Minibinder mutants against the phosphocarrier protein HPr

Target, HPr: MIRRPITIINKLGLHARAAAKLVGKASEFDSSIQISRKGRQVDAKSIMPVMMLAASQGSEVELIVDGPDESEAVDALVTLINDYFGEGE

Starting binder, 79 residues: SPAEDDPAELAKIEKSLDKLAKLIDKAAKKSGKKREKLNKKIGKIADALAAKAVDDPKQYERFEKLLAKAIAVLKAHLQ

Here is the predicted structure of the unmutated complex.
Amino acid sequence: MIRRPITIINKLGLHARAAAKLVGKASEFDSSIQISRKGRQVDAKSIMPVMMLAASQGSEVELIVDGPDESEAVDALVTLINDYFGEGE
Amino acid sequence: SPAEDDPAELAKIEKSLDKLAKLIDKAAKKSGKKREKLNKKIGKIADALAAKAVDDPKQYERFEKLLAKAIAVLKAHLQ
Repeated sequence: MIRRPITIINKLGLHARAAAKLVGKASEFDSSIQISRKGRQVDAKSIMPVMMLAASQGSEVELIVDGPDESEAVDALVTLINDYFGEGE
Repeated sequence: SPAEDDPAELAKIEKSLDKLAKLIDKAAKKSGKKREKLNKKIGKIADALAAKAVDDPKQYERFEKLLAKAIAVLKAHLQ
């Protein structure tokens, strides 16, 4: 199990397009993937709960990943988040 | 993207978007356990669409609008 704190840095935060990319990337992995904000933990493979986190730019979240491919999953999600979900900003 | 170049895949996505729209409309008109069951179906279709990485701009714009409606319906249920 890996717990990884990370900051949402793209301008629009976890709006529909970013949330869809997060969910799509998370769904590529066998591991259980949870994302937590302000004590609310949701399945990162489920788009409606992810959007309901309302994680704006600067929001601190935690990735909670547990499974056979947990290291690869964390690396991919961290890369996606730190690349501004491919939004350029 | 395979979806962008494959008419059959684009049609599958369009069908999923149509079903999503119908379920959101139904859920907005229900309450209690019926609404809860519809919201779960809505979530599953939305999850599948998110995982497909929909690349067509018109389909993706429709997907984003439907997600916003689905979230509003879900939030009203949780209150």

The site on HPr spans two helical stretches. One runs from A16 to S27 and mixes small side chains with the charged R17 and K21. The other follows the loop residues K45 and S46 and presents a hydrophobic patch of I47, M48, M51 and M52.

The starting binder covers this surface with its second and third helices. From helix 2, I42 rests on target M48, D47 hydrogen bonds to target S46 and the backbone of I47, and A50 sits against target A20, V23 and I47. From helix 3, Y60 and E64 meet target R17 and A16 respectively, while L67, A70, I71 and L74 line the hydrophobic patch.

All structures here are models, and the changes in binding are computed from them without experimental testing. Every mutation is in the binder, and each mutant is compared with its parent, the best design up to that point.

I42E sends computed binding sharply down. In the parent, this helix 2 isoleucine lies against target M48, and with glutamate the calculation finds no reliable placement for the binder. The likely cost is that a charged group, which prefers water, replaces a nonpolar partner for methionine.

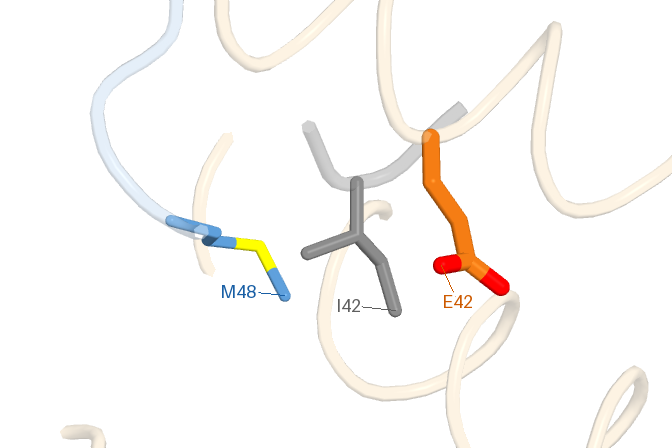
I42E beside target M48, overlaid on the parent's pose, with the old side chain in gray, the new one in orange and target residues in blue. The close-ups each come from a single predicted structure, whose polar contacts are dashed; the text follows the consensus of the predictions, so the two can differ.

D47W is strongly disfavored by the calculation. The helix 2 aspartate touches target S46 and hydrogen bonds both to it and to the backbone of target I47, whereas the tryptophan mutant has no dependable bound model. Target I47 begins a helix, where exposed backbone NH groups suit a carboxylate. A bulky indole probably cannot fill that role.

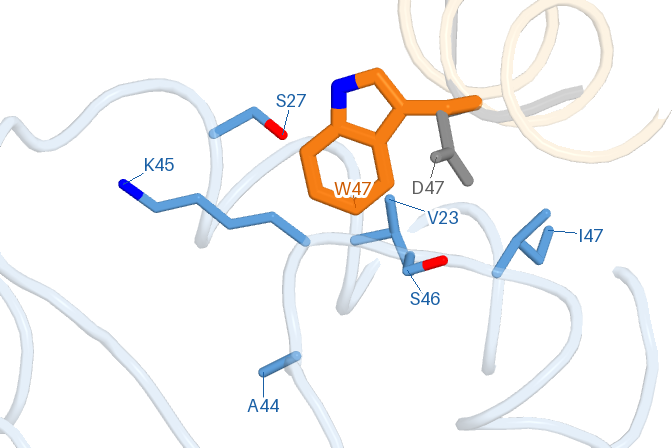
D47W superimposed on the parent's pose, near target K45, S46 and I47.

With D47Q, computed binding goes down. The complex is again too uncertain to show what replaces the aspartate's bonds to target S46 and I47. Glutamine can still accept hydrogen bonds, which may explain why it costs less than tryptophan, but it is longer than aspartate and uncharged.

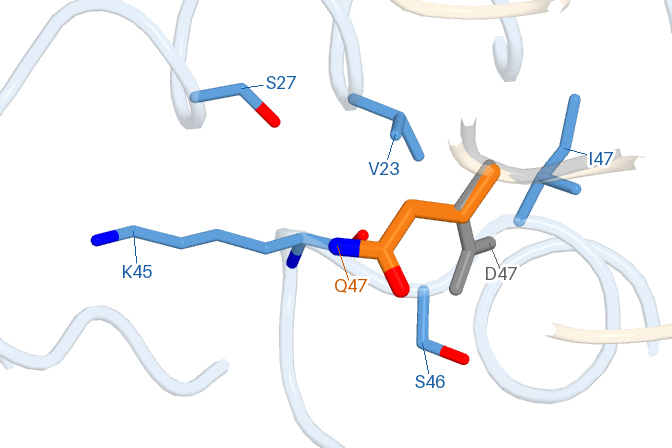
D47Q placed on the parent's pose, with target V23, S27, S46 and I47.

The double mutant G43W and D47T lowers computed binding by a wide margin. Binder G43, on helix 2, only grazes target M48 in the parent, and the mutant settles into no trustworthy pose. Tryptophan may crowd the methionine, and threonine may fail to reproduce the aspartate's hydrogen bonds, but the two effects cannot be separated.

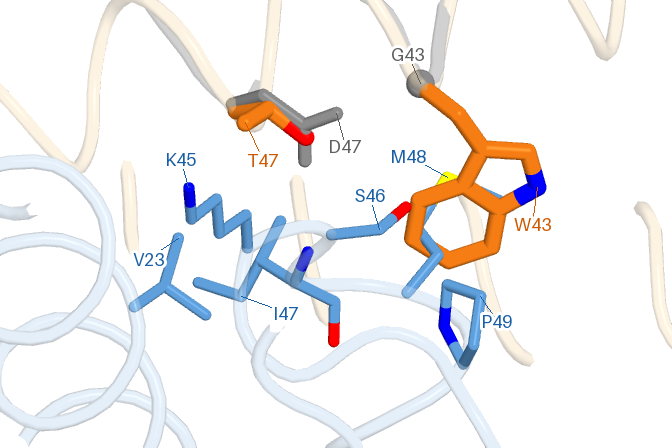
G43W and D47T overlaid on the parent's pose, around target S46, I47, M48 and P49.

A46V together with E64H is also heavily disfavored by the calculation. In the parent, binder A46 on helix 2 just reaches target I47, and binder E64 on helix 3 leans on target A16. The mutant cannot be placed with confidence. Valine may need too much room, or histidine may give up a useful negative charge near target R17; either or both could be responsible.

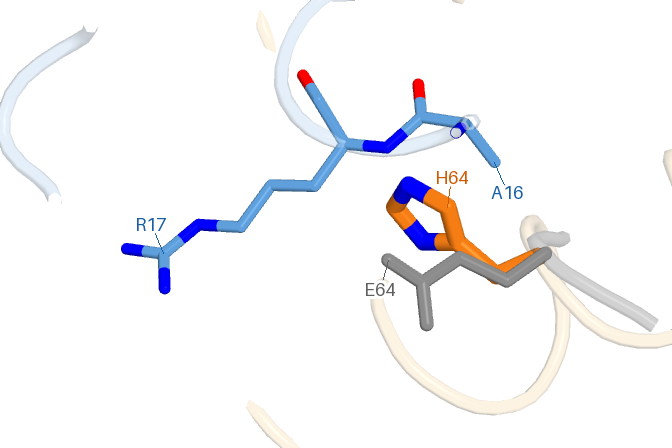
E64H with target A16 and R17.

For D47A, computed binding drops steeply, and no reliable complex emerges. Alanine is unlikely to crowd anything, but its methyl group cannot make the aspartate's hydrogen bonds to target S46 and I47. This suggests that the polar interactions themselves matter here, beyond the size of the side chain.

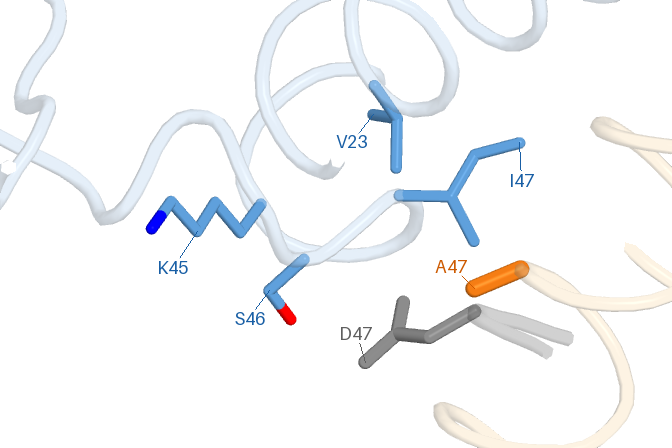
D47A with target V23, K45, S46 and I47.

A51I raises computed binding sharply. The alanine, on helix 2, makes only glancing contact with target G24 and S27, while isoleucine packs against S27. Glycine and serine leave a low spot on the target helix, and the larger side chain plausibly fills space that alanine leaves open. This mutant becomes the parent.

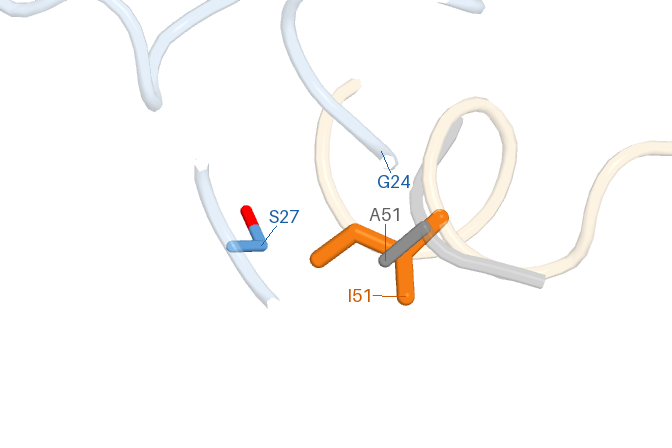
A51I next to target G24 and S27.

Y60F is favored by the calculation. In the current parent, this helix 3 tyrosine lies against target R17 and hydrogen bonds to the backbone of target A16. Phenylalanine gives up that bond but contacts A16, R17 and A20 together. Without the hydroxyl, the ring may settle more closely onto the two alanines and the nonpolar stem of the arginine. Binder I42 loses its contact with target M48 in this model, yet the balance is a gain, and Y60F is carried forward with A51I.

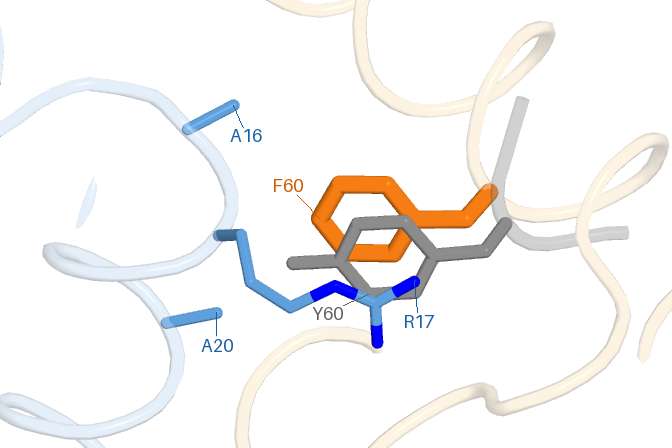
Y60F among target A16, R17 and A20.

A70L takes computed binding far down. Both the alanine and the leucine at this helix 3 position touch target M48, but other contacts disappear: binder A50 with target I47, binder F60 with target A16, and binder I71 with target M48. Alanine seems to fit the available space already, so leucine may act as a wedge between the proteins.

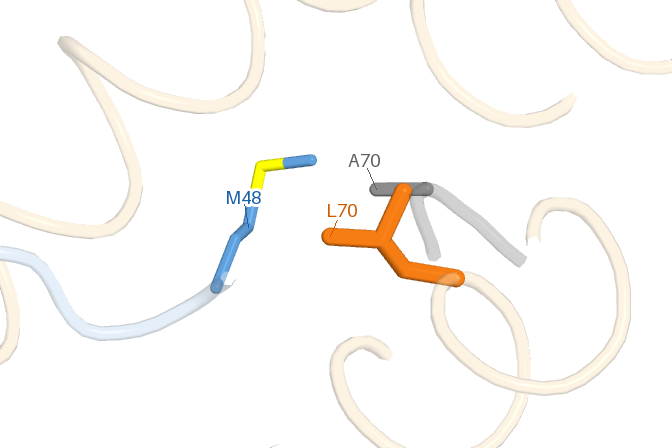
A70L facing target M48.

F60L is strongly disfavored by the calculation. Where the ring spans target A16, R17 and A20, leucine reaches only R17, and binder A50 and F63 both come away from target I47. Binder E64 gains a salt bridge to target R17, and binder L67 now meets target A16, but these do not compensate. The broad, flat ring probably covers this surface better than a smaller branched chain.

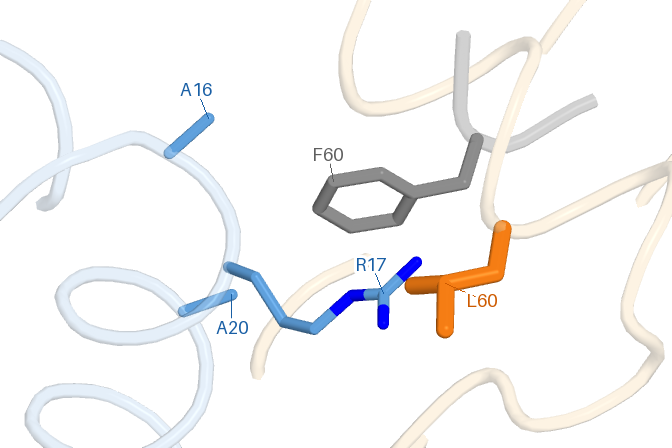
F60L with target A16, R17 and A20.

K75E leaves computed binding about level, so the parent stays. Lysine and glutamate, late in helix 3, each lie against target M52. That contact probably uses the carbon stem they share, which would explain why reversing the charge matters so little.

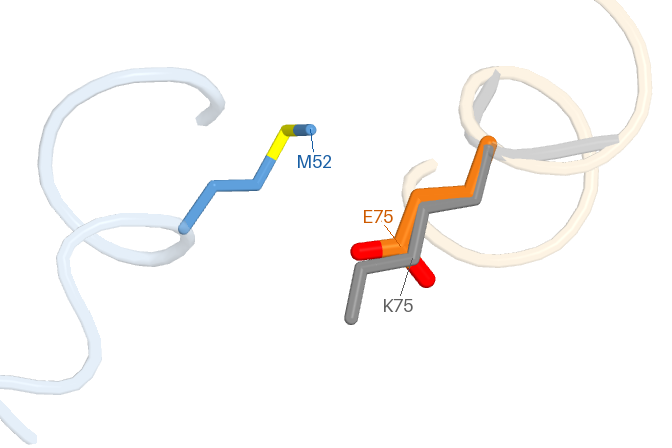
K75E alongside target M52.

With K75Q, computed binding is again essentially unchanged, and lysine is retained. Glutamine keeps the contact with target M52. Positive, negative and neutral side chains all serve about equally at this position.

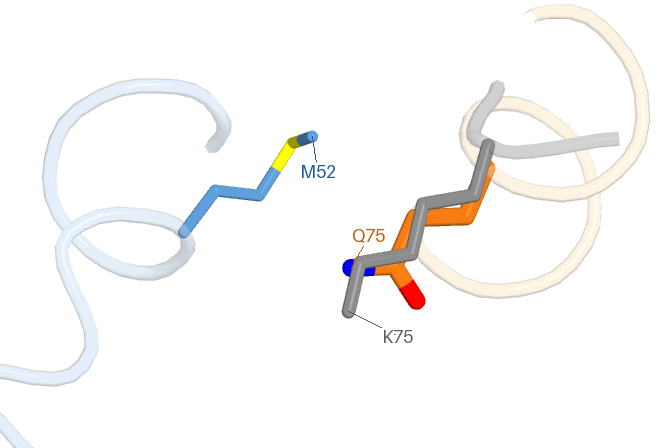
K75Q near target M52.

I71W brings a large fall in computed binding. On helix 3, tryptophan touches target M48, M51 and M52, just as isoleucine does, but the interface shifts around it. Binder E64, L67 and L78 pick up contacts with target R17, A16 and M52 respectively, while binder A50 and F63 lose target I47 and binder F60 loses target A16. The indole may be too bulky for the patch, tilting the binder into a poorer overall fit.

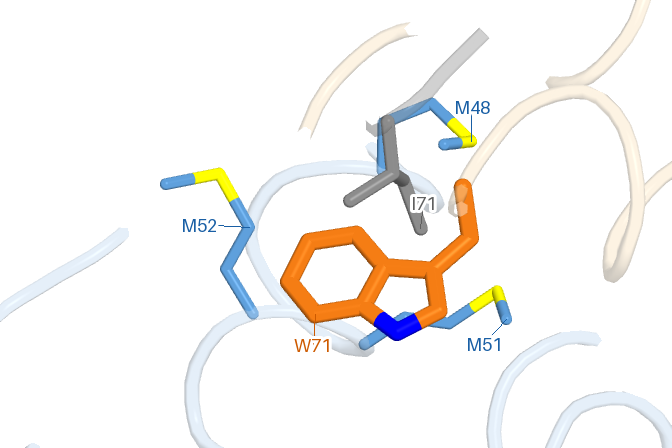
I71W against target M48, M51 and M52.

The calculation's response to A70V is a steep drop in binding. Valine keeps the alanine's contact with target M48, and binder I42 regains its own, so the contacts do not explain the loss. Taken with A70L, the result suggests a tight space, and valine's lower tendency to form helices may add to the cost.

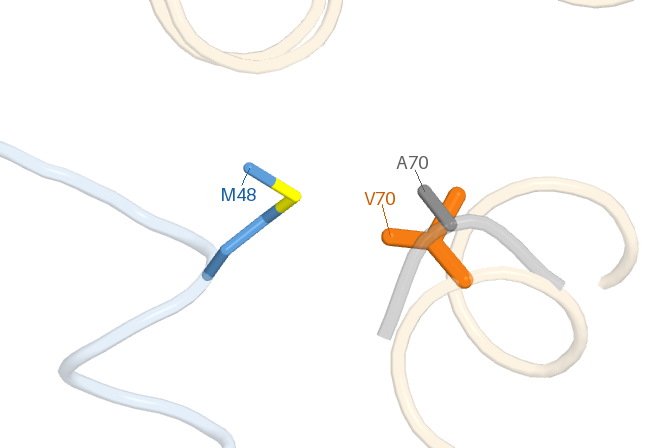
A70V beside target M48.

With N39L and D56M together, computed binding goes up. On helix 2, asparagine has no lasting contact with the target, and leucine just brushes target M48. Binder position 56, in a loop, has no consistent contact as either residue. Elsewhere, binder I51 shifts from target S27 to G24, binder A50 loses target V23, and binder I71 loses target M48. These changes offer no clear reason for the gain, and neither mutation can be credited alone. Both pass into the new parent.

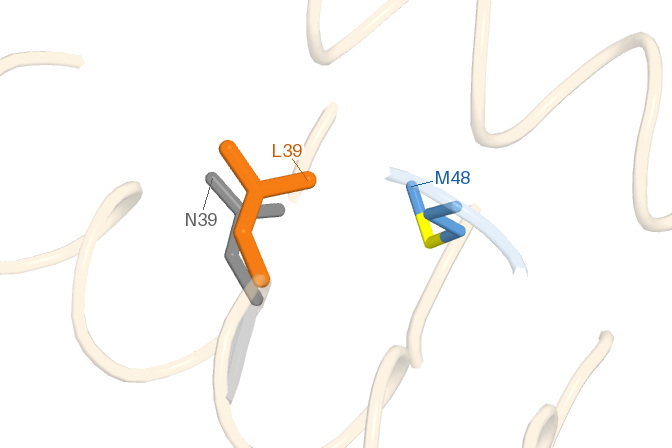
N39L with target M48.

L78A makes no appreciable difference to computed binding and is not kept. The leucine, at the end of helix 3, only skims target M52, and alanine has no persistent contact. This position appears to lie at the rim of the interface, with little to lose.

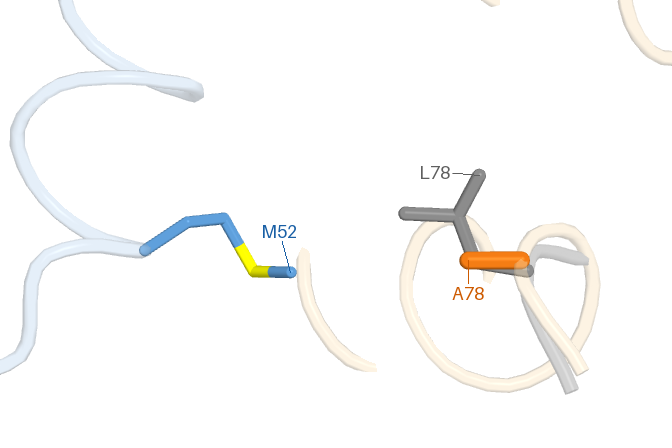
L78A and target M52.

A50Y combined with D55A is heavily disfavored by the calculation. Binder A50 sits against target A20 and I47; tyrosine keeps both, adds target V23 and G24, and hydrogen bonds to the G24 backbone. However, binder I51 loses its contact with G24, and in the loop, D55A removes a faint contact with target R17. The ring may displace I51, or the lost negative charge may matter near the arginine, but the pair does not tell these apart.

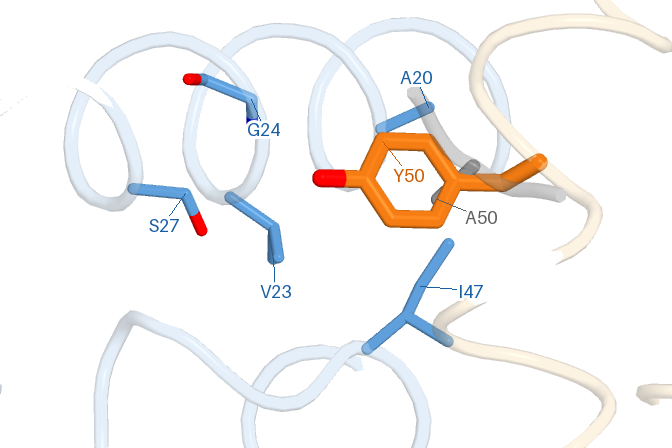
A50Y with target A20, V23, G24, S27 and I47.

A70F with K75V lowers computed binding. Phenylalanine touches target M48 as alanine does, while valine gives up the lysine's contact with target M52. Binder D47 regains its hydrogen bond to target S46 and binder I71 meets target M48, but binder L67 and I71 both lose target M51. Crowding at position 70 would agree with the leucine and valine mutants there, although K75V may contribute too.

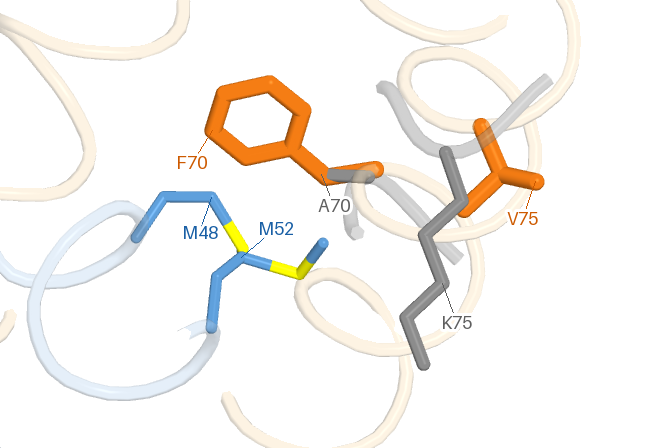
A70F and K75V with target M48 and M52.

The best design overall carries N39L, A51I, D56M and Y60F. Its computed binding is far above that of the start, and its interface is predicted with confidence.

Final binder: SPAEDDPAELAKIEKSLDKLAKLIDKAAKKSGKKREKLLKKIGKIADALAIKAVDMPKQFERFEKLLAKAIAVLKAHLQ

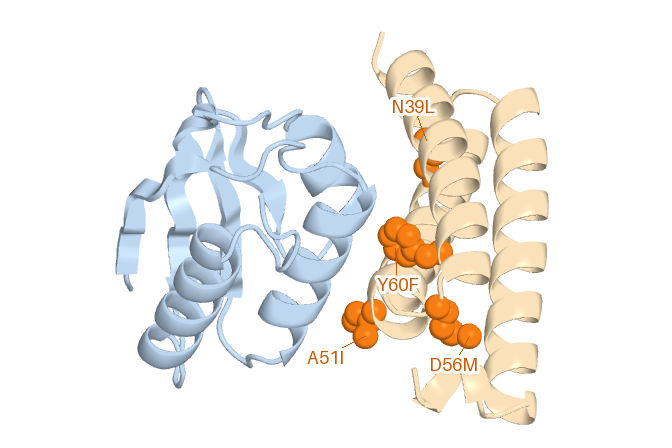
The whole final complex, with HPr in pale blue, the binder in pale orange and the side chains that differ from the start as orange spheres.

Against HPr, the predictions favor a mostly nonpolar face with a polar anchor. That anchor is a short carboxylate at binder position 47, next to target S46 and bonded to the backbone of target I47. Along the other target helix, they favor isoleucine at binder position 51, by target G24 and S27, and phenylalanine at position 60, across target A16, R17 and A20. In the final model, binder V54 adds a backbone hydrogen bond to target R17 and rests on target A20 and K21, while binder E64 touches target A16.

The target's hydrophobic patch is covered by binder I42, F63, L67, I71 and L74, with a small alanine preferred at position 70, opposite target M48. Alanine is also the safer choice at binder position 50, though its replacement is tested only in a pair. L39 and M56 are favored together for unclear reasons, and positions 75 and 78 tolerate the single changes tried. The predictions argue against a negative charge at 42, replacing the aspartate at 47, losing the ring at 60, and adding bulk at 70 or 71.